# Substitutions in a minibinder against ADP-ribosylation factor-like protein 3

The target is ADP-ribosylation factor-like protein 3, a small GTPase. Its binding site spans the amino-terminal helix, several strands and a neighbouring helical stretch, with aromatic side chains bordered by polar and charged ones.

Target sequence: MGEAPKGLLSVMQKLKGSTELELRIVLLGLDNAGKTTLLKCLASEDVNTITPTQGFNIKSVASHGMKLNVWDIGGQRKIRPFWKKYLENTDLLVYVIDSADKKRFEETGLELSELTDEENLAGVPILIFANKQDLGTASPASEIAEGLNLHTYRDRVWQIQACSAVTGEGVQDGMNWICNNLVKKK

The starting design, a helical minibinder of 87 residues: SSEEEKMFTRLAMKVLEEFNEDYEEIQEYIEKYNASDEIKRLAKEFHADIQYLFELFLAGDEEEMEKLIKKLARLFEKIERLIEEEQ

Predicted starting complex, target first:
């Protein structure tokens, strides 16, 4: 006789009703990687009016006949232990890297490595955005892929995409990859 | 138990997604029409409460989450009624 989540379940029953295919994308990466700007760009919103946000963001994106719920949970060090809590129902992971922040490449590589070791993400496709390519000091995506040893990922689909969330360059290519790899799971 | 924790997480994330969708609908209305100051004010409160719900979820405070979910539902209903009155 377990009624522990009774109130929350009741709310869920009232909120049901959609038959559209709904998929969850989780946007992860270190603080200041450009996740919020990238999320707005993926949602086709104006990125010129970015206000620093505290907490999390969710954007619903309709693309390729799918409803994509994109979660930006935050990348500050105190939040990273909680990343694992949200991974169980993730259909695709997007990991965002500041391509110009070379001093943090080791840090972001360790975080990505811990994520790929998670049982809850087994087999989940991963798109890495090498963001901020509009900056002259940005490392090329190929160098980032080599430095992160991405070619050692044998048990999952992955891709690295050079982009700039502020200019929009490369973002649609990443969206196309996301949608193509979500469709393949069907 | 581990199964209860997984179910709680799944339900909480879905609830947050649904309220965020409600907020996006409210913002679309505000941007498309000349919404009253009361609707704009309530929309800001609704958004702030969604942010707080996420904080409660991280803390695992189910009792406070249930209270806030009920508040959010009532607030959304109030906003919907005000929108209908303007149309």

All structures and binding effects described here are computed, and none is measured. Each mutant carries substitutions in the binder and is compared with the template, the best design up to that point.

## Asparagine 20 to aspartate, phenylalanine 54 to histidine

In which direction do these substitutions shift affinity?

Prediction: Downward; affinity likely drops sharply. In the template, Asn20 hydrogen-bonds to the backbone of target Ile58, while Phe54 nestles among target Phe56, Trp71, Ile73 and Tyr86. The mutant cannot be placed reliably. Polar histidine may suit that hydrophobic patch poorly, and aspartate lacks asparagine's hydrogen-bond donor.

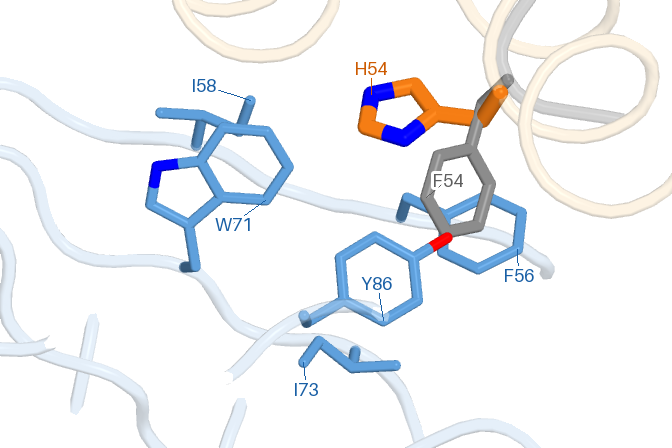
Phenylalanine 54 to histidine near target Phe56, Trp71 and Tyr86, with the old side chain gray, the new one orange and target residues blue. Here and below, any dashes link polar atoms that lie close in one sampled model; the text goes by what most predictions agree on, which may be fewer bonds.

## Lysine 6 to tyrosine, glutamate 17 to aspartate, glutamate 24 to arginine

Would these substitutions be expected to raise or lower binding?

Prediction: Lower it greatly, most likely. Along the template's first helix, Lys6 touches target Glu88, Glu17 forms a salt bridge with target Arg24 and a hydrogen bond with target Trp71, and Glu24 bonds to target Ser60's backbone. No dependable complex emerges for the mutant. Aspartate may be too short, though any of the three could be responsible.

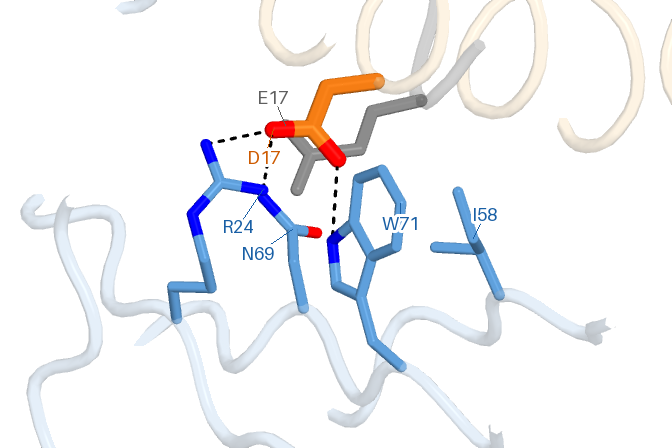
Glutamate 17 to aspartate beside target Arg24, Asn69 and Trp71.

## Phenylalanine 8 to arginine, glutamate 24 to leucine, glutamine 51 to asparagine

Is this mutant predicted to be the better binder?

Prediction: No, far worse, and its placement is uncertain. Binder Phe8 has no stable contact to lose, but Glu24 and Gln51 hydrogen-bond to the target backbone at Ser60 and Phe56, respectively. Leucine's side chain cannot make such a bond, and asparagine may not reach.

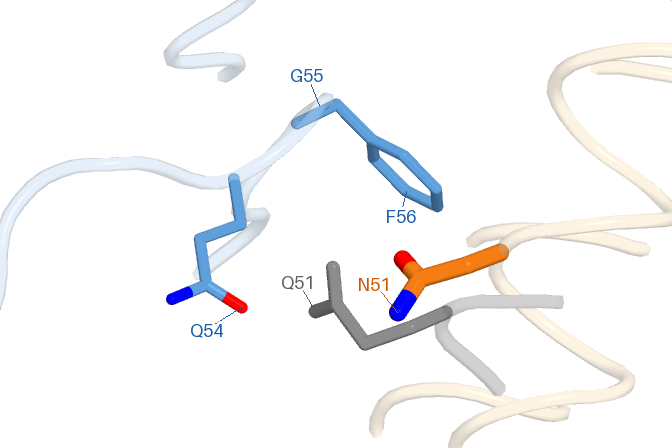
Glutamine 51 to asparagine beside target Gln54, Gly55 and Phe56.

## Glutamate 17 to glutamine, glutamate 18 to isoleucine

Is this pair neutral as far as binding goes?

Prediction: No, it is likely detrimental. Binder Glu18 rests on target Leu15 near the like-charged target Glu22, so isoleucine could ease repulsion. Glutamine at 17, however, cannot keep the salt bridge to target Arg24. That cost may dominate, but there is no trustworthy model of the complex to check.

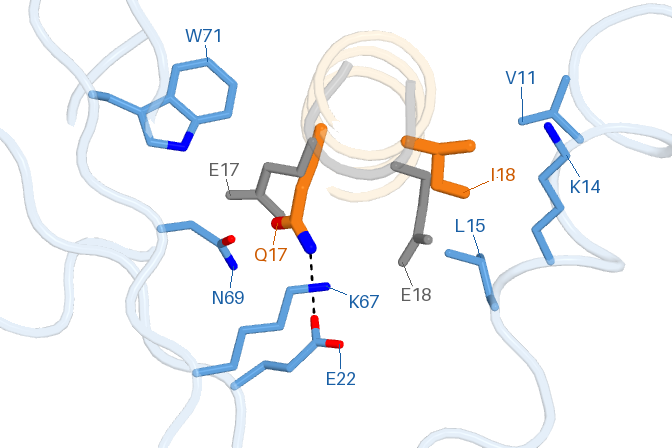
Glutamate 17 to glutamine and glutamate 18 to isoleucine near target Leu15, Glu22 and Trp71.

## Leucine 11 to tryptophan, methionine 13 to threonine, leucine 58 to methionine

How does this mutant compare with the template?

Prediction: It probably underperforms. The template sets Leu11 against target Leu8, Met13 against target Arg24, Trp71 and Tyr86, and Leu58 against target Phe82 and Tyr86. The mutant's contacts are unresolved; tryptophan may crowd the target's helix, or short, branched threonine may fail to span methionine's space.

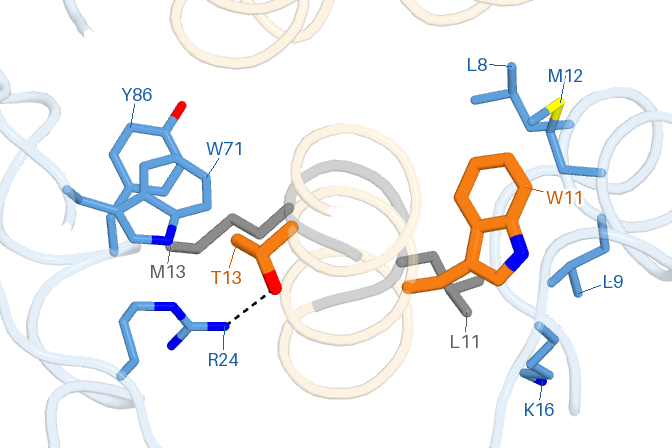
Methionine 13 to threonine and leucine 11 to tryptophan near target Leu8, Arg24 and Trp71.

## Leucine 11 to tryptophan, glutamate 21 to glycine, leucine 58 to phenylalanine

True or false: these substitutions change binding very little?

Prediction: False; modelled binding deteriorates, with no convincing docked arrangement. Glycine removes binder Glu21's salt bridge to target Lys67 and may loosen the helix, while both contacting leucines give way to bulkier rings. Tryptophan 11 again accompanies a loss, but its own effect is not isolated.

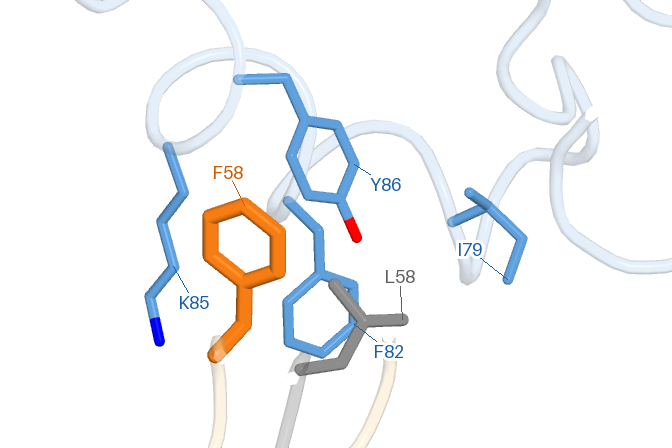
Leucine 58 to phenylalanine near target Ile79, Phe82 and Tyr86.

## Methionine 7 to glutamate, methionine 13 to glutamine, glutamate 31 to asparagine

Which way does affinity move with these substitutions?

Prediction: Upward; affinity likely rises greatly, and this mutant becomes the template. Binder Gln13 keeps methionine's packing against target Arg24 and Trp71, leaves target Tyr86, and adds hydrogen bonds to the target's Asn89 and Glu88 backbone. A long side chain with a polar tip seems suited to this edge of the aromatic patch.

Positions 7 and 31 make no lasting contact before or after, yet may contribute. Elsewhere, binder Glu17 trades its salt bridge for a hydrogen bond to target Asn69, and binder Glu24 loses its bond to target Ser60.

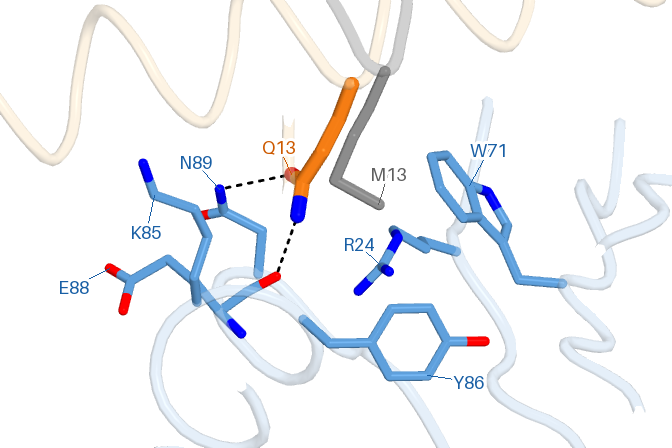
Methionine 13 to glutamine among target Arg24, Trp71, Glu88 and Asn89.

## Glutamate 18 to glutamine, asparagine 20 to aspartate, isoleucine 69 to phenylalanine

Relative to the new template, should binding rise or fall?

Prediction: Fall steeply, most likely. Binder Gln18 escapes the repulsion from target Glu22, and Phe69, on the third helix, meets target Leu8 more fully. But the binder shifts, and Asp20 touches target Ile58 without the backbone hydrogen bond. Both mutants carrying this aspartate fare badly, suggesting that the amide matters.

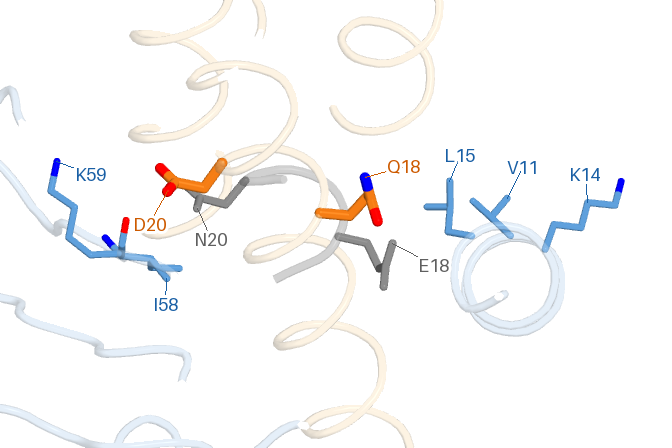
Asparagine 20 to aspartate and glutamate 18 to glutamine near target Leu15, Ile58 and Lys59.

## Glutamine 51 to tyrosine, phenylalanine 57 to tyrosine, leucine 58 to asparagine

Is this mutant expected to bind better than the template?

Prediction: No, much worse. As the binder repositions, Tyr51 lies against target Gln54 and Phe56 without glutamine's backbone hydrogen bond, and residue 57 moves from target Lys85 to Tyr86. Asn58 bonds to target Lys85 and Tyr86 but abandons leucine's hydrophobic partners, target Ile79 and Phe82. The new contacts apparently cannot repay those losses.

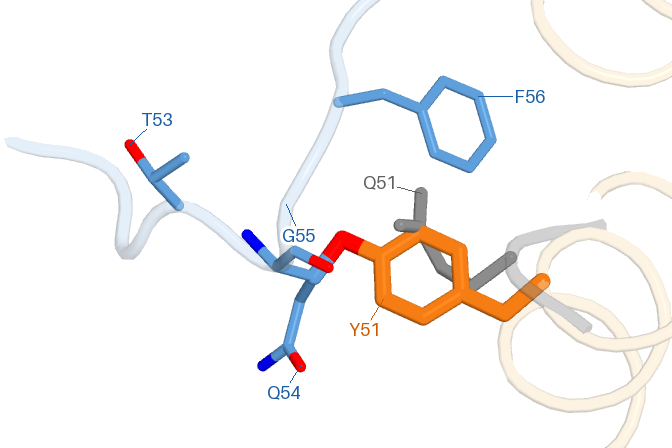
Glutamine 51 to tyrosine beside target Gln54 and Phe56.

## Leucine 11 to threonine, leucine 16 to isoleucine, alanine 59 to methionine

Are these substitutions neutral for binding?

Prediction: No, they are probably detrimental. Binder Leu11 now rests on target Met12, a contact that the smaller, more polar threonine loses as the binder moves. Ile16 retains leucine's partners, target Phe56 and Trp71, and position 59 stays unengaged. Lost hydrophobic packing at 11 is a plausible cause.

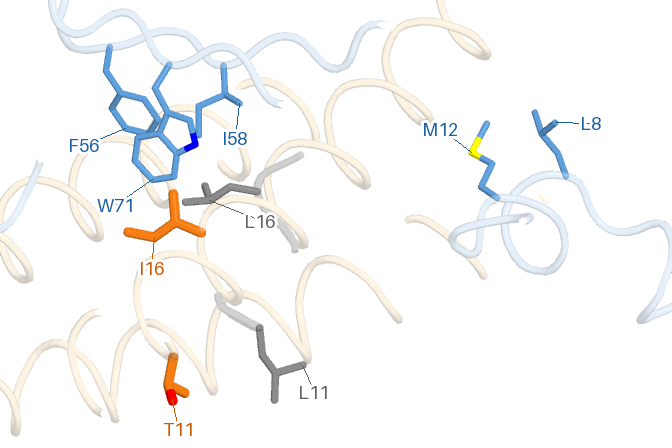
Leucine 16 to isoleucine and leucine 11 to threonine near target Met12, Phe56 and Trp71.

## Lysine 14 to arginine, leucine 58 to phenylalanine, glutamate 66 to glutamine

How does this mutant fare against the template?

Prediction: It probably underperforms by a wide margin. Binder Arg14 keeps the salt bridge to target Glu22 and reaches target Leu15, but approaches the positive target Arg24. Phe58 adds target Tyr86 to its partners, position 66 stays out of steady contact, and binder Glu17 swaps its bond to target Asn69 for the earlier salt bridge. Repulsion or crowding may contribute, but the contacts hardly explain so large a drop.

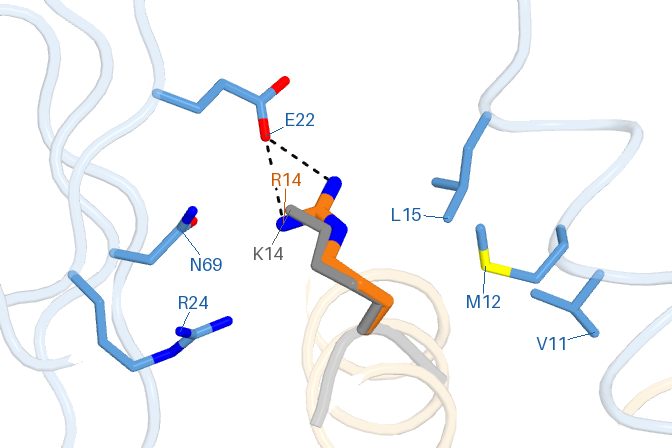
Lysine 14 to arginine near target Leu15, Glu22 and Arg24.

## Phenylalanine 57 to tryptophan, glycine 60 to serine

True or false: this pair leaves binding much as it is?

Prediction: False; computed binding improves, making this the template. Binder Trp57 still leans on target Lys85 and adds a backbone hydrogen bond to it. In the adjoining loop, Ser60 bonds to the same lysine, which glycine only grazes. The binder also resettles, bringing Phe8 and Val15 onto target Met12 and Leu11 onto target Gln13, so the benefit may be spread across the interface.

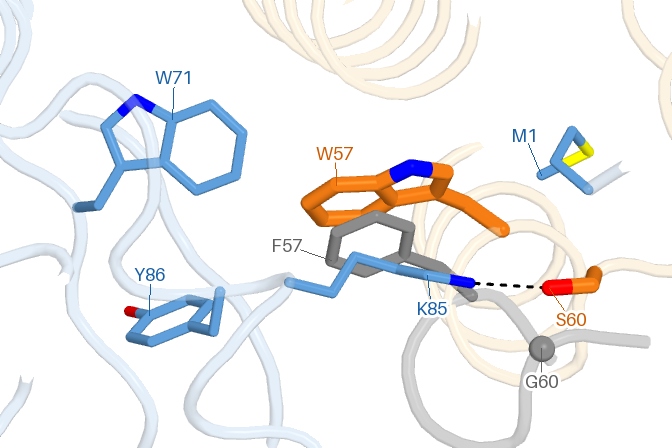
Phenylalanine 57 to tryptophan and glycine 60 to serine near target Lys85 and Tyr86.

## Valine 15 to isoleucine, tyrosine 23 to histidine

In which direction does this pair shift affinity?

Prediction: Neither; affinity is likely about unchanged, and the template stays. Binder Ile15 loses valine's contacts with target Met12 and Leu15, while position 23 has no regular partner either way. Other contacts with the target's amino-terminal region fade as Trp57 gains target Tyr86. The losses may be cheap, or offset.

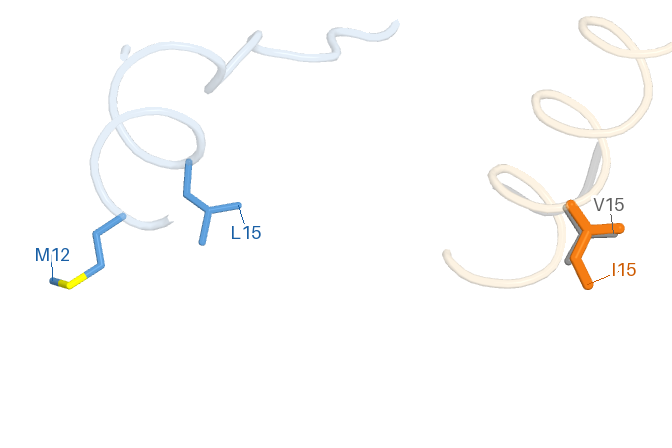
Valine 15 to isoleucine near target Met12 and Leu15.

## Phenylalanine 8 to tryptophan, glutamine 13 to asparagine, glutamate 24 to lysine

Would these substitutions raise or lower binding?

Prediction: Lower it severely, most likely, leaving no reliable bound structure. Binder Phe8 now fits against target Ala4, Leu8, Leu9 and Met12, where tryptophan may be too large. Asparagine may fall short of Gln13's partners, target Glu88 and Asn89, and lysine may disrupt Glu24's bonding to target Ser60, present again in this template.

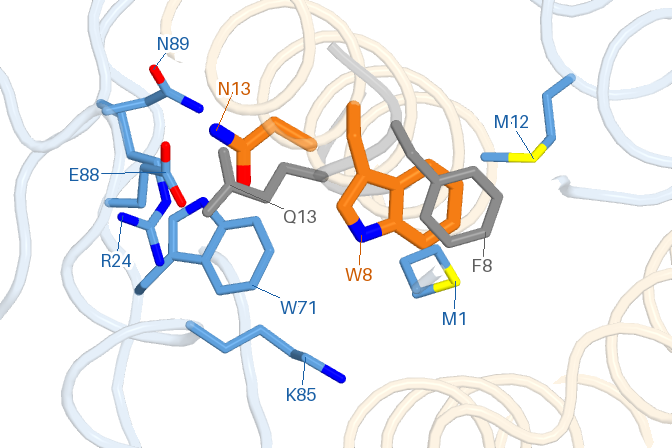
Glutamine 13 to asparagine and phenylalanine 8 to tryptophan, overlaid on the template's pose, near target Met12, Glu88 and Asn89.

## Glutamate 18 to arginine, glutamine 51 to arginine, isoleucine 69 to alanine

Is this mutant predicted to be the better binder?

Prediction: Yes, and it becomes the template. Binder Arg18 gives up glutamate's bonds to the target backbone at Lys16 and Gly17, but packs against target Leu15 and forms a salt bridge with target Glu22, despite the positive target Lys67 nearby. Arg51 keeps the bond to target Phe56's backbone and adds others to the target's Gln54 backbone and Asn57. Ala69 only brushes target Val11, which binder Phe19 now contacts. Better charge pairing and arginine's many donors may both help.

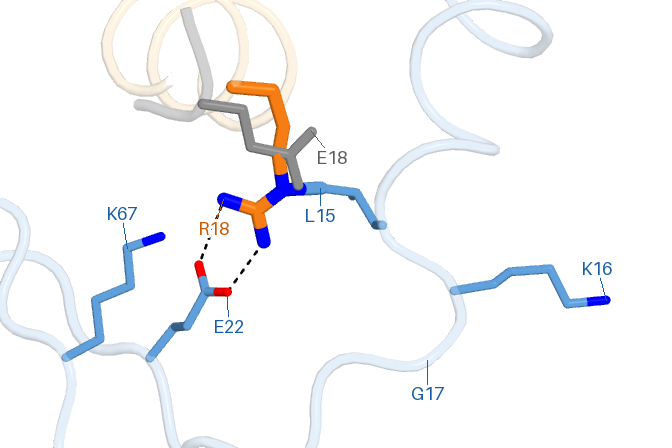
Glutamate 18 to arginine near target Leu15, Glu22 and Lys67.

## Threonine 9 to isoleucine, arginine 51 to glutamine

Is this a neutral change for binding?

Prediction: No, it is likely detrimental. Binder Ile9 keeps threonine's contact with target Glu88 and adds target Lys85, while Trp57 moves from target Tyr86 to Trp71. Gln51 holds target Phe56 but loses the bonds to target Gln54 and Asn57. This supports a role for arginine, although isoleucine could share the blame.

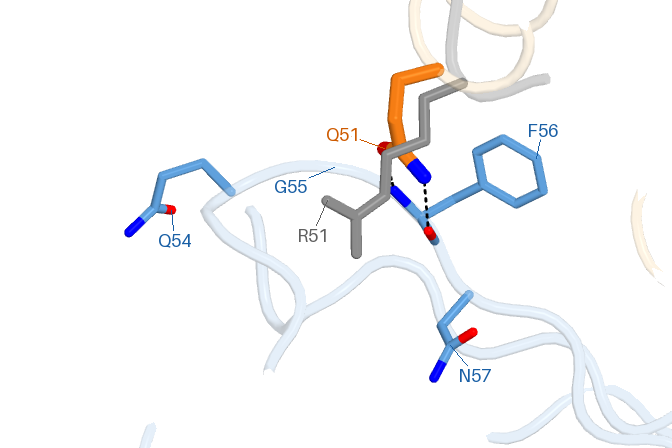
Arginine 51 to glutamine beside target Gln54, Phe56 and Asn57.

## The resulting design

The best design, predicted to bind far better than the start, is the mutant that introduces Arg18, Arg51 and Ala69. It inherits Glu7, Gln13, Asn31, Trp57 and Ser60.

Its sequence: SSEEEKEFTRLAQKVLERFNEDYEEIQEYINKYNASDEIKRLAKEFHADIRYLFELWLASDEEEMEKLAKKLARLFEKIERLIEEEQ

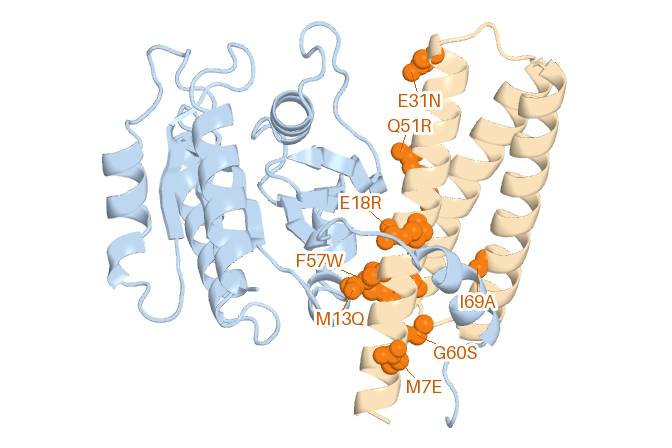
The whole final complex, with the target pale blue, the binder pale orange and side chains that differ from the start as orange spheres.

## What does this target want from a binder?

The predictions favor a hydrophobic centre. Binder Phe54 covers target Phe56, Trp71, Ile73 and Tyr86, with Leu16 against target Trp71 and Leu58 against target Ile79 and Phe82. Binder Phe8, Leu11, Val15 and Phe19 line the target's amino-terminal helix, and isoleucine appears tolerated at 15.

Around that centre, they favor polar binder side chains with the reach to bond: Gln13 toward target Glu88 and Asn89, Glu17 toward target Asn69 and Trp71, and Asn20, Glu24 and Arg51 along the target backbone from Gln54 to Ser60. Binder Arg18 and Glu21 pair with target Glu22 and Lys67, while binder Trp57 and Ser60 hold target Lys85.

They disfavor mutants that shorten binder residues 13 or 17, put aspartate at 20, replace the glutamates at 21 or 24, or exchange the hydrophobic residues at 8, 11, 54 and 58 for bulkier or more polar ones. Because every mutant combines substitutions, each single-position preference remains an inference.